# Editing a nanobody against a DUF6916 protein

The target is a DUF6916 domain-containing protein from the Telluria group, and the sequence used here may represent just one domain of it.

Target sequence: MSTVVSYFQARLGAEFLIAGSALSLVLTEVQPTANPCAFALTFQGPATPELEQQTIILERNGDDAIAIFIVPAGCNSAGMLYHAVFNN

The site combines a helical patch (Val4, Tyr7, Phe8), strand residues including Thr55, Ile57, Ile66 to Ile68, Phe86 and Asn87, and loops around Gly20 and Asp64.

Starting nanobody: EVQLLESGGGEVQPGGSLRLSCAASGFTISDYYMSWYRQAPGKQREWVSTILPDGSTHYAESVKGRFTISRDNAKNTLYLQMSSLRAEDTAVYYCAKHEERGGVIFLGGSGYWGQGTLVTVKP

Structure prediction before any mutation:
Amino acid sequence: MSTVVSYFQARLGAEFLIAGSALSLVLTEVQPTANPCAFALTFQGPATPELEQQTIILERNGDDAIAIFIVPAGCNSAGMLYHAVFNN
Amino acid sequence: EVQLLESGGGEVQPGGSLRLSCAASGFTISDYYMSWYRQAPGKQREWVSTILPDGSTHYAESVKGRFTISRDNAKNTLYLQMSSLRAEDTAVYYCAKHEERGGVIFLGGSGYWGQGTLVTVKP
């Protein structure tokens, strides 16, 4: 019930606040990678500011804060995309 | 056995400063995400600050610019330097050790917590 992948799957479409800022990211994808033990997350951010790769703290009301390393992964019409990879 | 012992709490005037300490034993603090949390009476425990193994630091918006997390690896001790204290900072402050899981760290999940140290900011 409490795997890392299931945690994020339950929160597809959810908005996460980046702690210490006014920015939010929306979780849009939880996908397996070519490595079967690893999963990738895609977060949709705004077009500006563009975040460099870094560890951020994400907050949601009712959830514990989480620390996660994100990497810019291109953009779309809504703004910047970021990836994070974890092992499950 | 992992133990975390907080100290340095006390009574302080608004605008004052305190430094909290958390003496850790049973593990090396520089290997783990280490955090401070606080809990005011009748409220949920809230995340305050985290320091990562690489030394980078993160803060809740409510304390950013006023609080500084640091550690002394030789003494295996975590610190929280608090300044510009306000009445809303009154709480029991807790030190926490986090377990990493697969590159994602749950900062309020199962982990080790100290007993806490009370900080009271009086008018």

The binder's CDR3 loop forms backbone hydrogen bonds with target Asp64, Ala65, Ala67 and Asn87, while its Val104, Phe106 and Leu107 cover hydrophobic side chains. Numbering runs sequentially along each chain, without an antibody scheme. All structures and outcomes here are computed predictions, with no affinity measurements behind them. Each step edits the parent sequence, meaning the best design so far.

## Step 1: I105V

What does shortening this CDR3 side chain do? The modelled interaction gets stronger, and I105V is kept. Binder Ile105 both rests against target Ala67 and pairs with its backbone, whereas valine retains only the backbone hydrogen bond. The contacts do not explain why less packing helps.

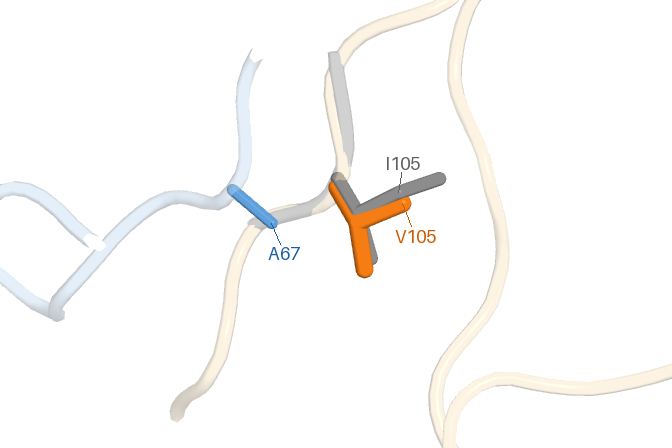
I105V beside target Ala67, with the old side chain in gray, the new one in orange and the target in blue. Only one of the repeated predictions is pictured each time, with dashes for its possible hydrogen bonds; some don't hold up in repeat predictions, and the text doesn't count them.

## Step 2: G102N

How does asparagine compare with glycine at this point in CDR3? It scores below the parent sequence, so glycine stays. Binder Gly102 makes a backbone hydrogen bond with target Asn87. The edited binder cannot be placed reliably, leaving the fate of that bond unknown.

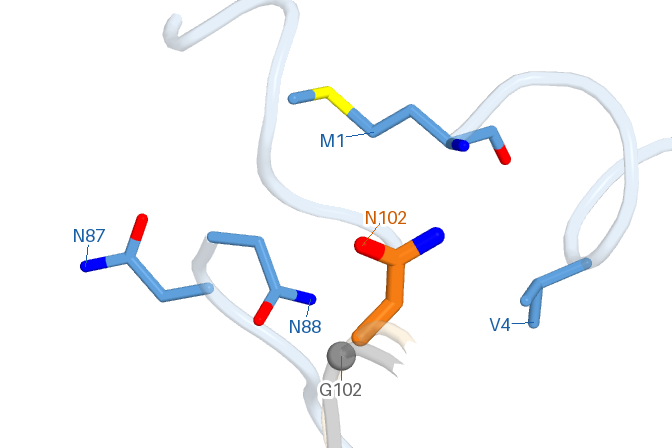
G102N with target Met1, Val4, Asn87 and Asn88.

## Step 3: L107F, G108K, G109R and S110D

What follows from rewriting this stretch of CDR3? The edits are predicted to stabilize the complex, and all four carry forward.

Binder Phe107 keeps leucine's contacts with target Ile57 and Ala65, trades Ile66 for Ala67, and adds a hydrogen bond from its backbone to Asp64. The binder's glycines at 108 and 109 only graze target Asp64 in the parent sequence, but Lys108 and Arg109 bond to it through their backbones, and Lys108 also lies against it. Position 110 has no lasting contact either way. Target Val4 now meets binder Phe106 in place of Arg101 and Val104.

Positive charge plausibly suits the acidic surroundings of target Asp64, although this step cannot divide the credit.

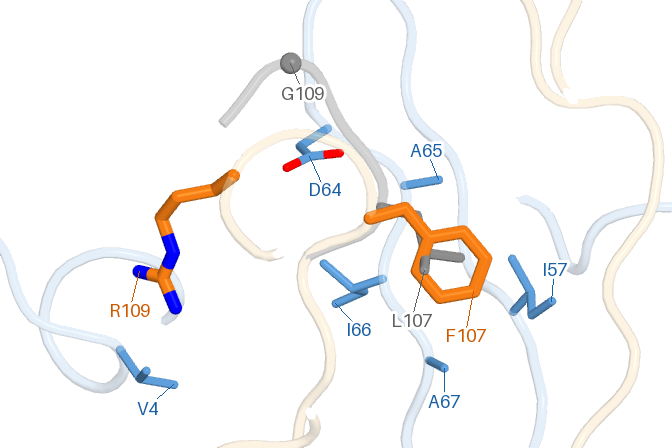
L107F and G109R with target Val4, Ile57 and Asp64 to Ala67.

## Step 4: Y33R, G102F, G103Y and F107I

How does a charge in CDR1 fare alongside these CDR3 edits? The combination scores far below the parent sequence and is dropped. Beforehand, binder Tyr33 touches target Ala67, binder Gly103 skims Ala67 and Ile68, and binder Gly102 and Phe107 pair with the target backbone. No dependable pose emerges afterward. Crowding from rings in place of glycines is possible, but no single edit can be blamed.

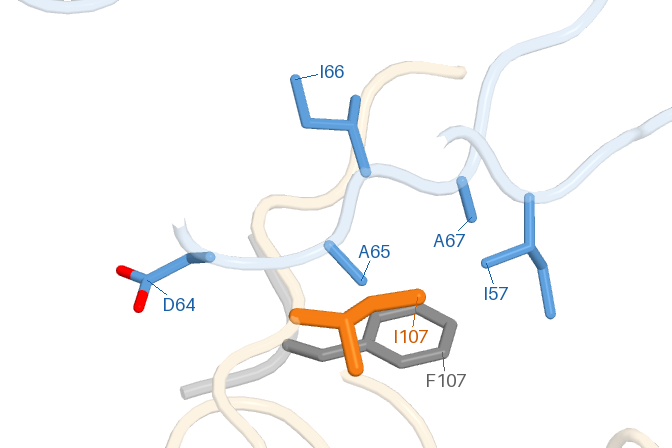
F107I with target Ile57 and Asp64 to Ala67.

## Step 5: H58P, G102L and F107M

What happens when proline enters CDR2 while leucine and methionine enter CDR3? The modelled interaction gets much weaker, and the parent sequence stands. The edits replace binder His58 and Phe107, which both lean on target Ile57, along with the glycine bonded to target Asn87. The new placement is too uncertain to show which contacts survive.

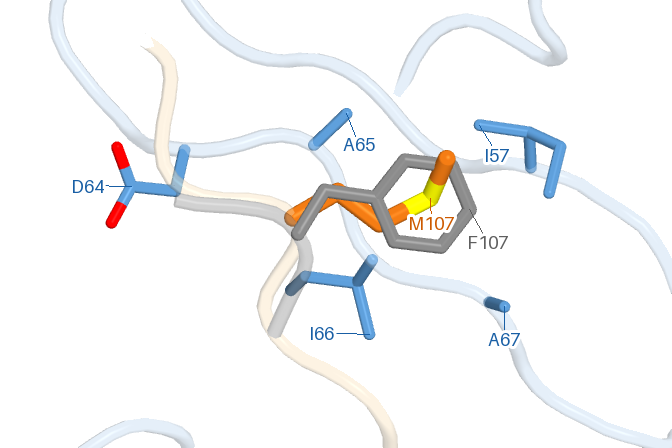
F107M with target Ile57 and Asp64 to Ala67.

## Step 6: G111A

What does an added methyl group late in CDR3 do? It is predicted to stabilize the complex greatly, so Ala111 joins the parent sequence. Neither glycine nor alanine here touches the target steadily. Elsewhere, binder Tyr33, Val104 and Phe107 gain packing against target Thr55, Val4 and Ile66 respectively, while binder Phe106 leaves target Asp64. Alanine allows fewer backbone shapes than glycine, so it may hold the loop in one that fits.

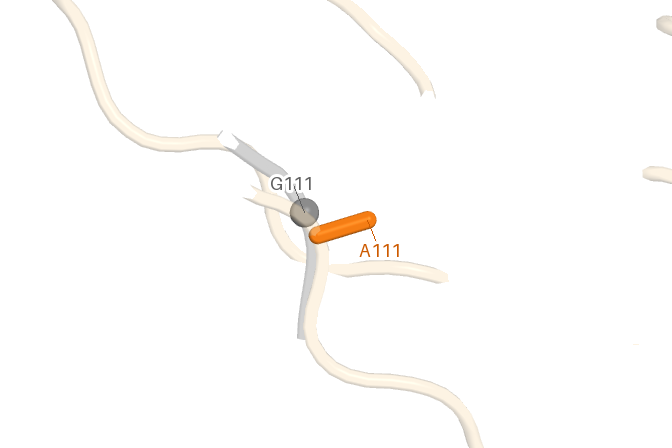
G111A, with no target residue near enough to be drawn.

## Step 7: R101Y

How does an aromatic ring compare with arginine at CDR3 position 101? Tyrosine scores above the parent sequence and is retained. Binder Arg101 brushes target Met1, Val4 and Asn87, and Tyr101 brushes only the latter two. An uncharged ring may suit this edge of the site, but such faint contacts establish no cause.

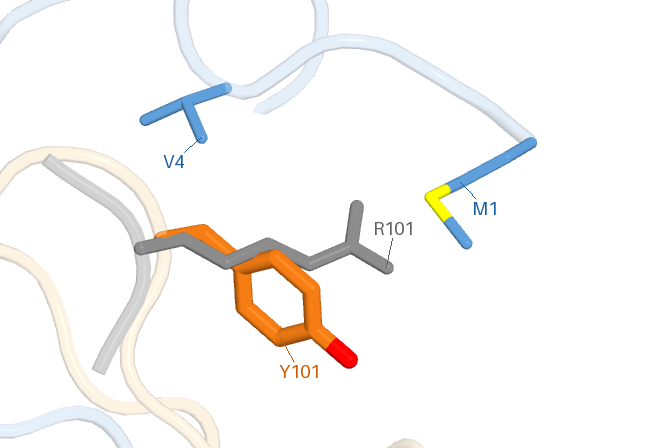
R101Y with target Met1 and Val4.

## Step 8: G102L

What does leucine at 102 do on its own? The modelled interaction gets weaker, and the edit is discarded. Binder Leu102 reaches target Val4 but gives up glycine's backbone bond to Asn87. Binder Arg109 also loses the hydrogen bond it makes by now with the backbone of target Ser2. The added hydrophobic contact apparently does not repay these losses.

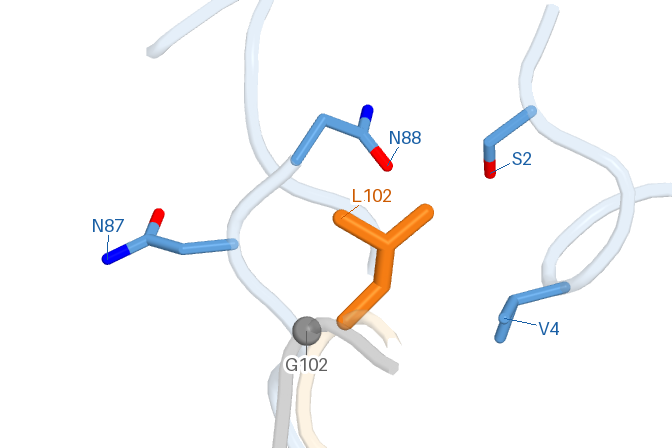
G102L with target Ser2, Val4, Asn87 and Asn88.

## Step 9: T50R

What is the effect of a long, charged side chain at this CDR2 position? It is predicted to destabilize the complex, so Thr50 remains. Both residues only skim target Ile57. However, binder Trp47 loses its packing with target Ala19 and Ile57, and binder Tyr33 parts from target Thr55, although binder Val105 gains contact with target Ala67. Arginine may disturb its neighbours on this hydrophobic patch.

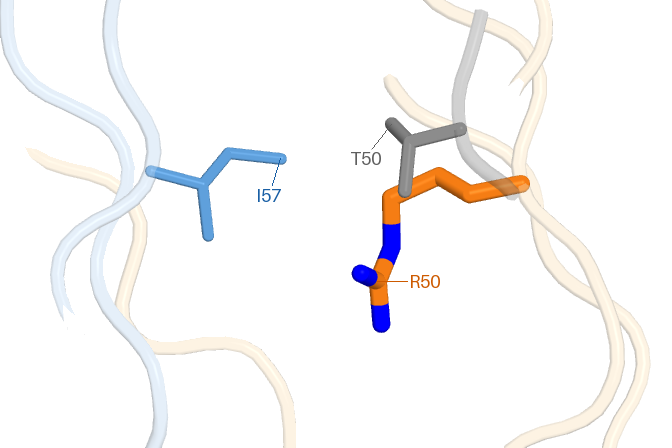
T50R with target Ile57.

## Step 10: G102S

How does a small polar side chain fare at 102? Serine scores far below the parent sequence and is not kept. Like leucine, it touches target Val4 while the bonds to target Asn87 and Ser2 disappear. Binder Val104 also loses target Phe8. Since so small a residue costs so much, bulk alone is an unlikely explanation, and the loop may need glycine's backbone freedom here.

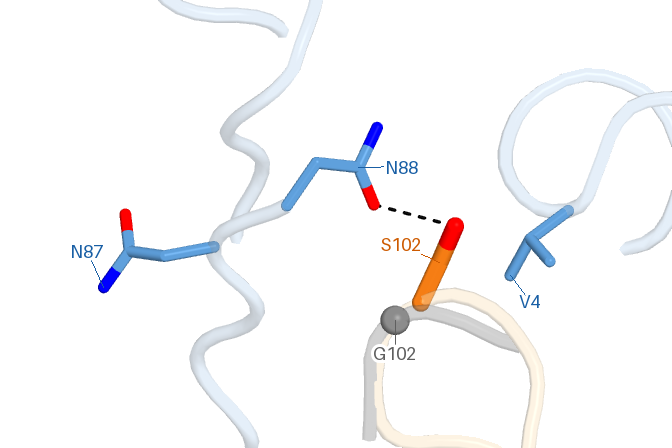
G102S with target Val4, Asn87 and Asn88.

## Step 11: F107P

What does proline do in the middle of CDR3? The modelled interaction becomes far weaker, and phenylalanine stays. Binder Phe107 covers target Ile57 and Ala65 to Ala67, with its backbone bonded to Asp64 and Ala65. The variant has no trustworthy pose. Proline lacks both an aromatic ring and a backbone NH, so it could undermine packing and pairing together.

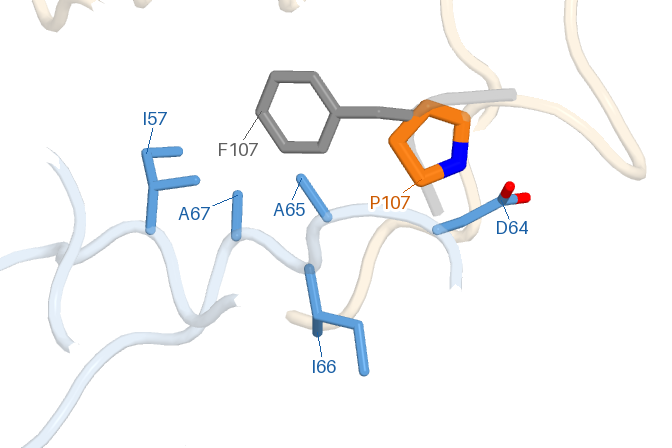
F107P with target Ile57 and Asp64 to Ala67.

## Step 12: R109S

What comes of exchanging this CDR3 arginine for serine? The edit is predicted to destabilize the complex severely and is set aside. Binder Arg109 lies against target Met1, bonds to the backbone of Ser2 and uses its own backbone to bond to Asp64. Serine keeps that last bond and adds another to target Asp64, but loses Met1 and Ser2. Arginine's reach, and perhaps its charge, seems to matter more than the extra local bond.

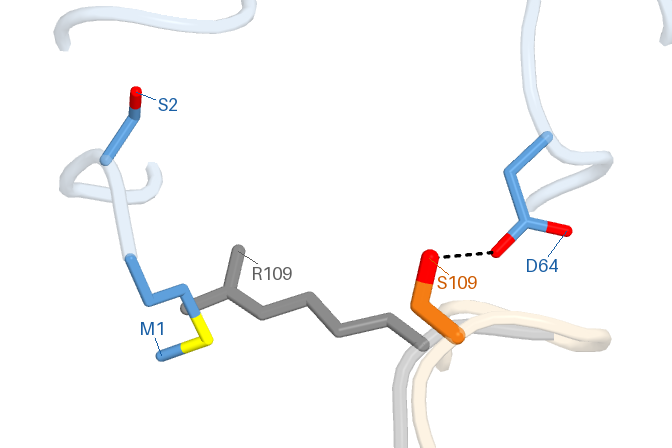
R109S with target Met1, Ser2 and Asp64.

## Step 13: V105I

How does isoleucine at 105 fare now that the loop around it has changed? It scores below the parent sequence, so valine remains. Binder Ile105 restores packing with target Ala67 and keeps the backbone bond. This agrees with step 1: valine is favored in both backgrounds, for a reason the contacts do not reveal.

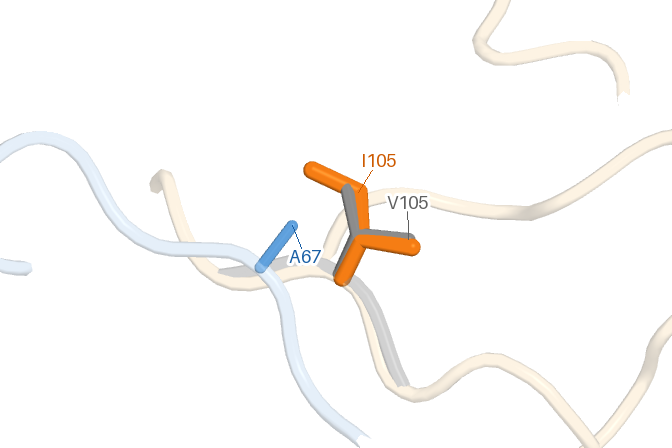
V105I with target Ala67.

## Step 14: G102Q

What does a longer polar side chain do at 102? With glutamine the modelled interaction gets weaker, and glycine is retained. Binder Gln102 settles against target Val4 and Asn88, and binder Tyr101 also gains packing with Val4. Yet the bonds to target Asn87 and Ser2 vanish again, suggesting that the side chain shifts the loop.

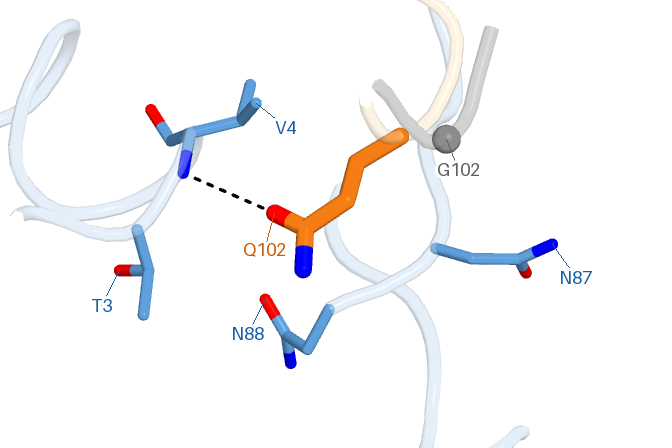
G102Q with target Thr3, Val4, Asn87 and Asn88.

## Step 15: F107L

What happens when position 107 returns to its starting leucine? The design scores far below the parent sequence and is dropped. Binder Leu107 preserves the backbone bonds and the packing with target Ile57 and Ala65, but no longer covers Ile66 or Ala67. Binder Tyr33 and Lys108 lose packing too, while Trp47 and Phe106 gain some. This isolates one edit from step 3 in the present background, and suggests that the broad ring contributes beyond the backbone pairing.

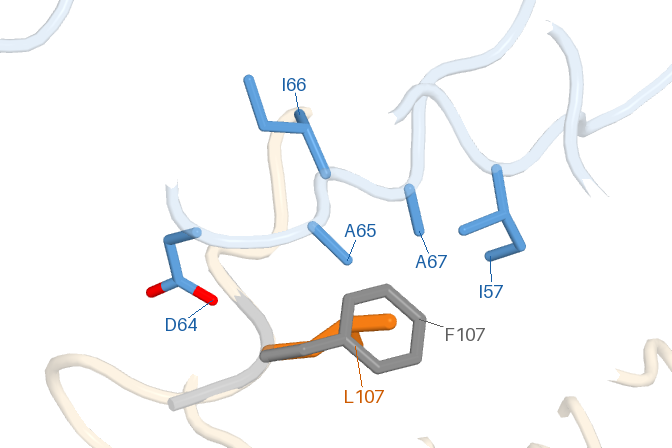
F107L with target Ile57 and Asp64 to Ala67.

## Step 16: H58V, G102H, K108Q and D110M

How do these CDR2 and CDR3 edits perform together? They are predicted to destabilize the complex greatly, and none carries forward.

Binder Val58 adds target Ala19 to the existing Ile57 contact. Binder His102 keeps the backbone bond to target Asn87 while touching Val4, Asn87 and Asn88. Binder Gln108 engages target Asp64 as lysine does, and binder Met110 loses aspartate's faint contact with target Met1.

Despite some new packing elsewhere, binder Trp47, Val104 and Arg109 lose target Ile57, Phe8 and Ser2 respectively. No edit is isolated, but keeping the bond to target Asn87 is evidently not enough.

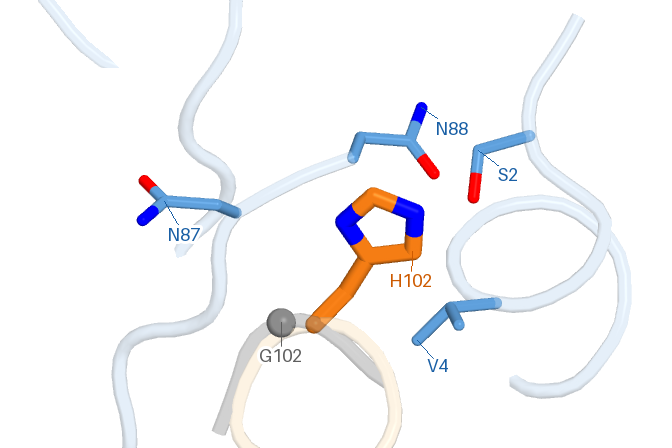
G102H with target Ser2, Val4, Asn87 and Asn88.

## Step 17: Y101I

How does a branched aliphatic residue compare with the ring at 101? Isoleucine weakens the modelled interaction, so tyrosine stays. The light contacts with target Val4 and Asn87 fade, and binder Val104 and Arg109 lose target Phe8 and Ser2 respectively. Tyrosine may therefore help indirectly, by positioning the rest of CDR3.

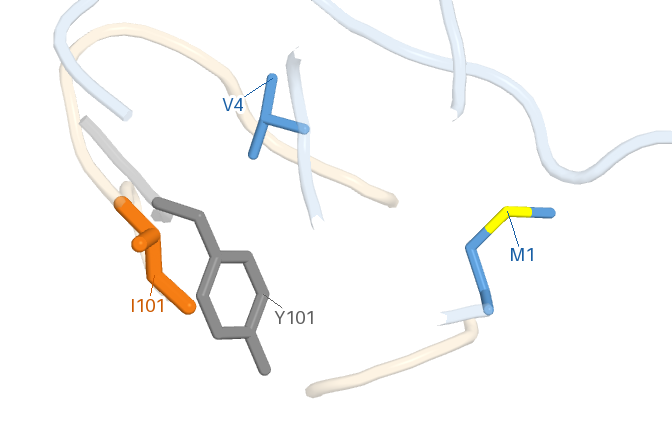
Y101I with target Met1 and Val4.

## Step 18: I29F, S56T and Y59F

What do these edits in CDR1 and CDR2 bring? Together they score above the parent sequence and are adopted. Binder positions 29 and 56 make no lasting target contact before or after, and position 59 only grazes target Gly20 with either ring. Binder Phe106 gains target Asp64, while binder Tyr33 loses target Thr55. These shifts do not explain the improvement, and no one edit can claim it.

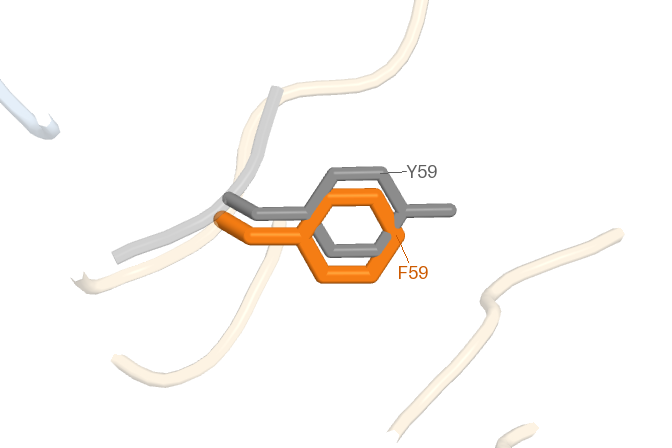
Y59F, with no target residue near enough to be drawn.

## The resulting design

The best design carries I29F, S56T, Y59F, R101Y, I105V, L107F, G108K, G109R, S110D and G111A. It scores far above the starting nanobody, and its interface is predicted with confidence.

Final sequence: EVQLLESGGGEVQPGGSLRLSCAASGFTFSDYYMSWYRQAPGKQREWVSTILPDGTTHFAESVKGRFTISRDNAKNTLYLQMSSLRAEDTAVYYCAKHEEYGGVVFFKRDAYWGQGTLVTVKP

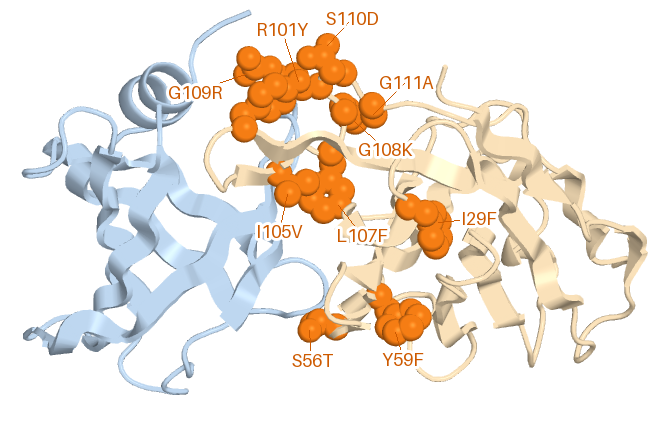
The whole final complex, with the target in pale blue, the binder in pale orange and side chains that differ from the start as orange spheres.

## What this target wants from a binder

The predictions favor a CDR3 whose backbone pairs with the target, joining binder positions 102, 105 and 107 to target Asn87, Ala67 and Ala65. Hydrophobic side chains surround that pairing. Binder Val104 meets target Val4, Phe8, Ile66, Ile68 and Phe86, binder Phe106 covers target Tyr7 and Ile66, and a phenylalanine at binder 107 spans target Ile57 and Ala65 to Ala67. Binder Tyr33, Trp47, Leu52 and His58 extend the packing.

At the polar edge, the models favor backbone bonds from binder Lys108 and Arg109 to target Asp64, with arginine long enough to reach target Ser2. Within the binder's loop they prefer tyrosine at 101, glycine at 102, valine at 105 and alanine at 111.

The binder edits to avoid, on these predictions, are replacing Gly102, putting leucine or proline at 107, shortening Arg109 to serine, using isoleucine at 101 or 105, and placing arginine at 50 beside target Ile57.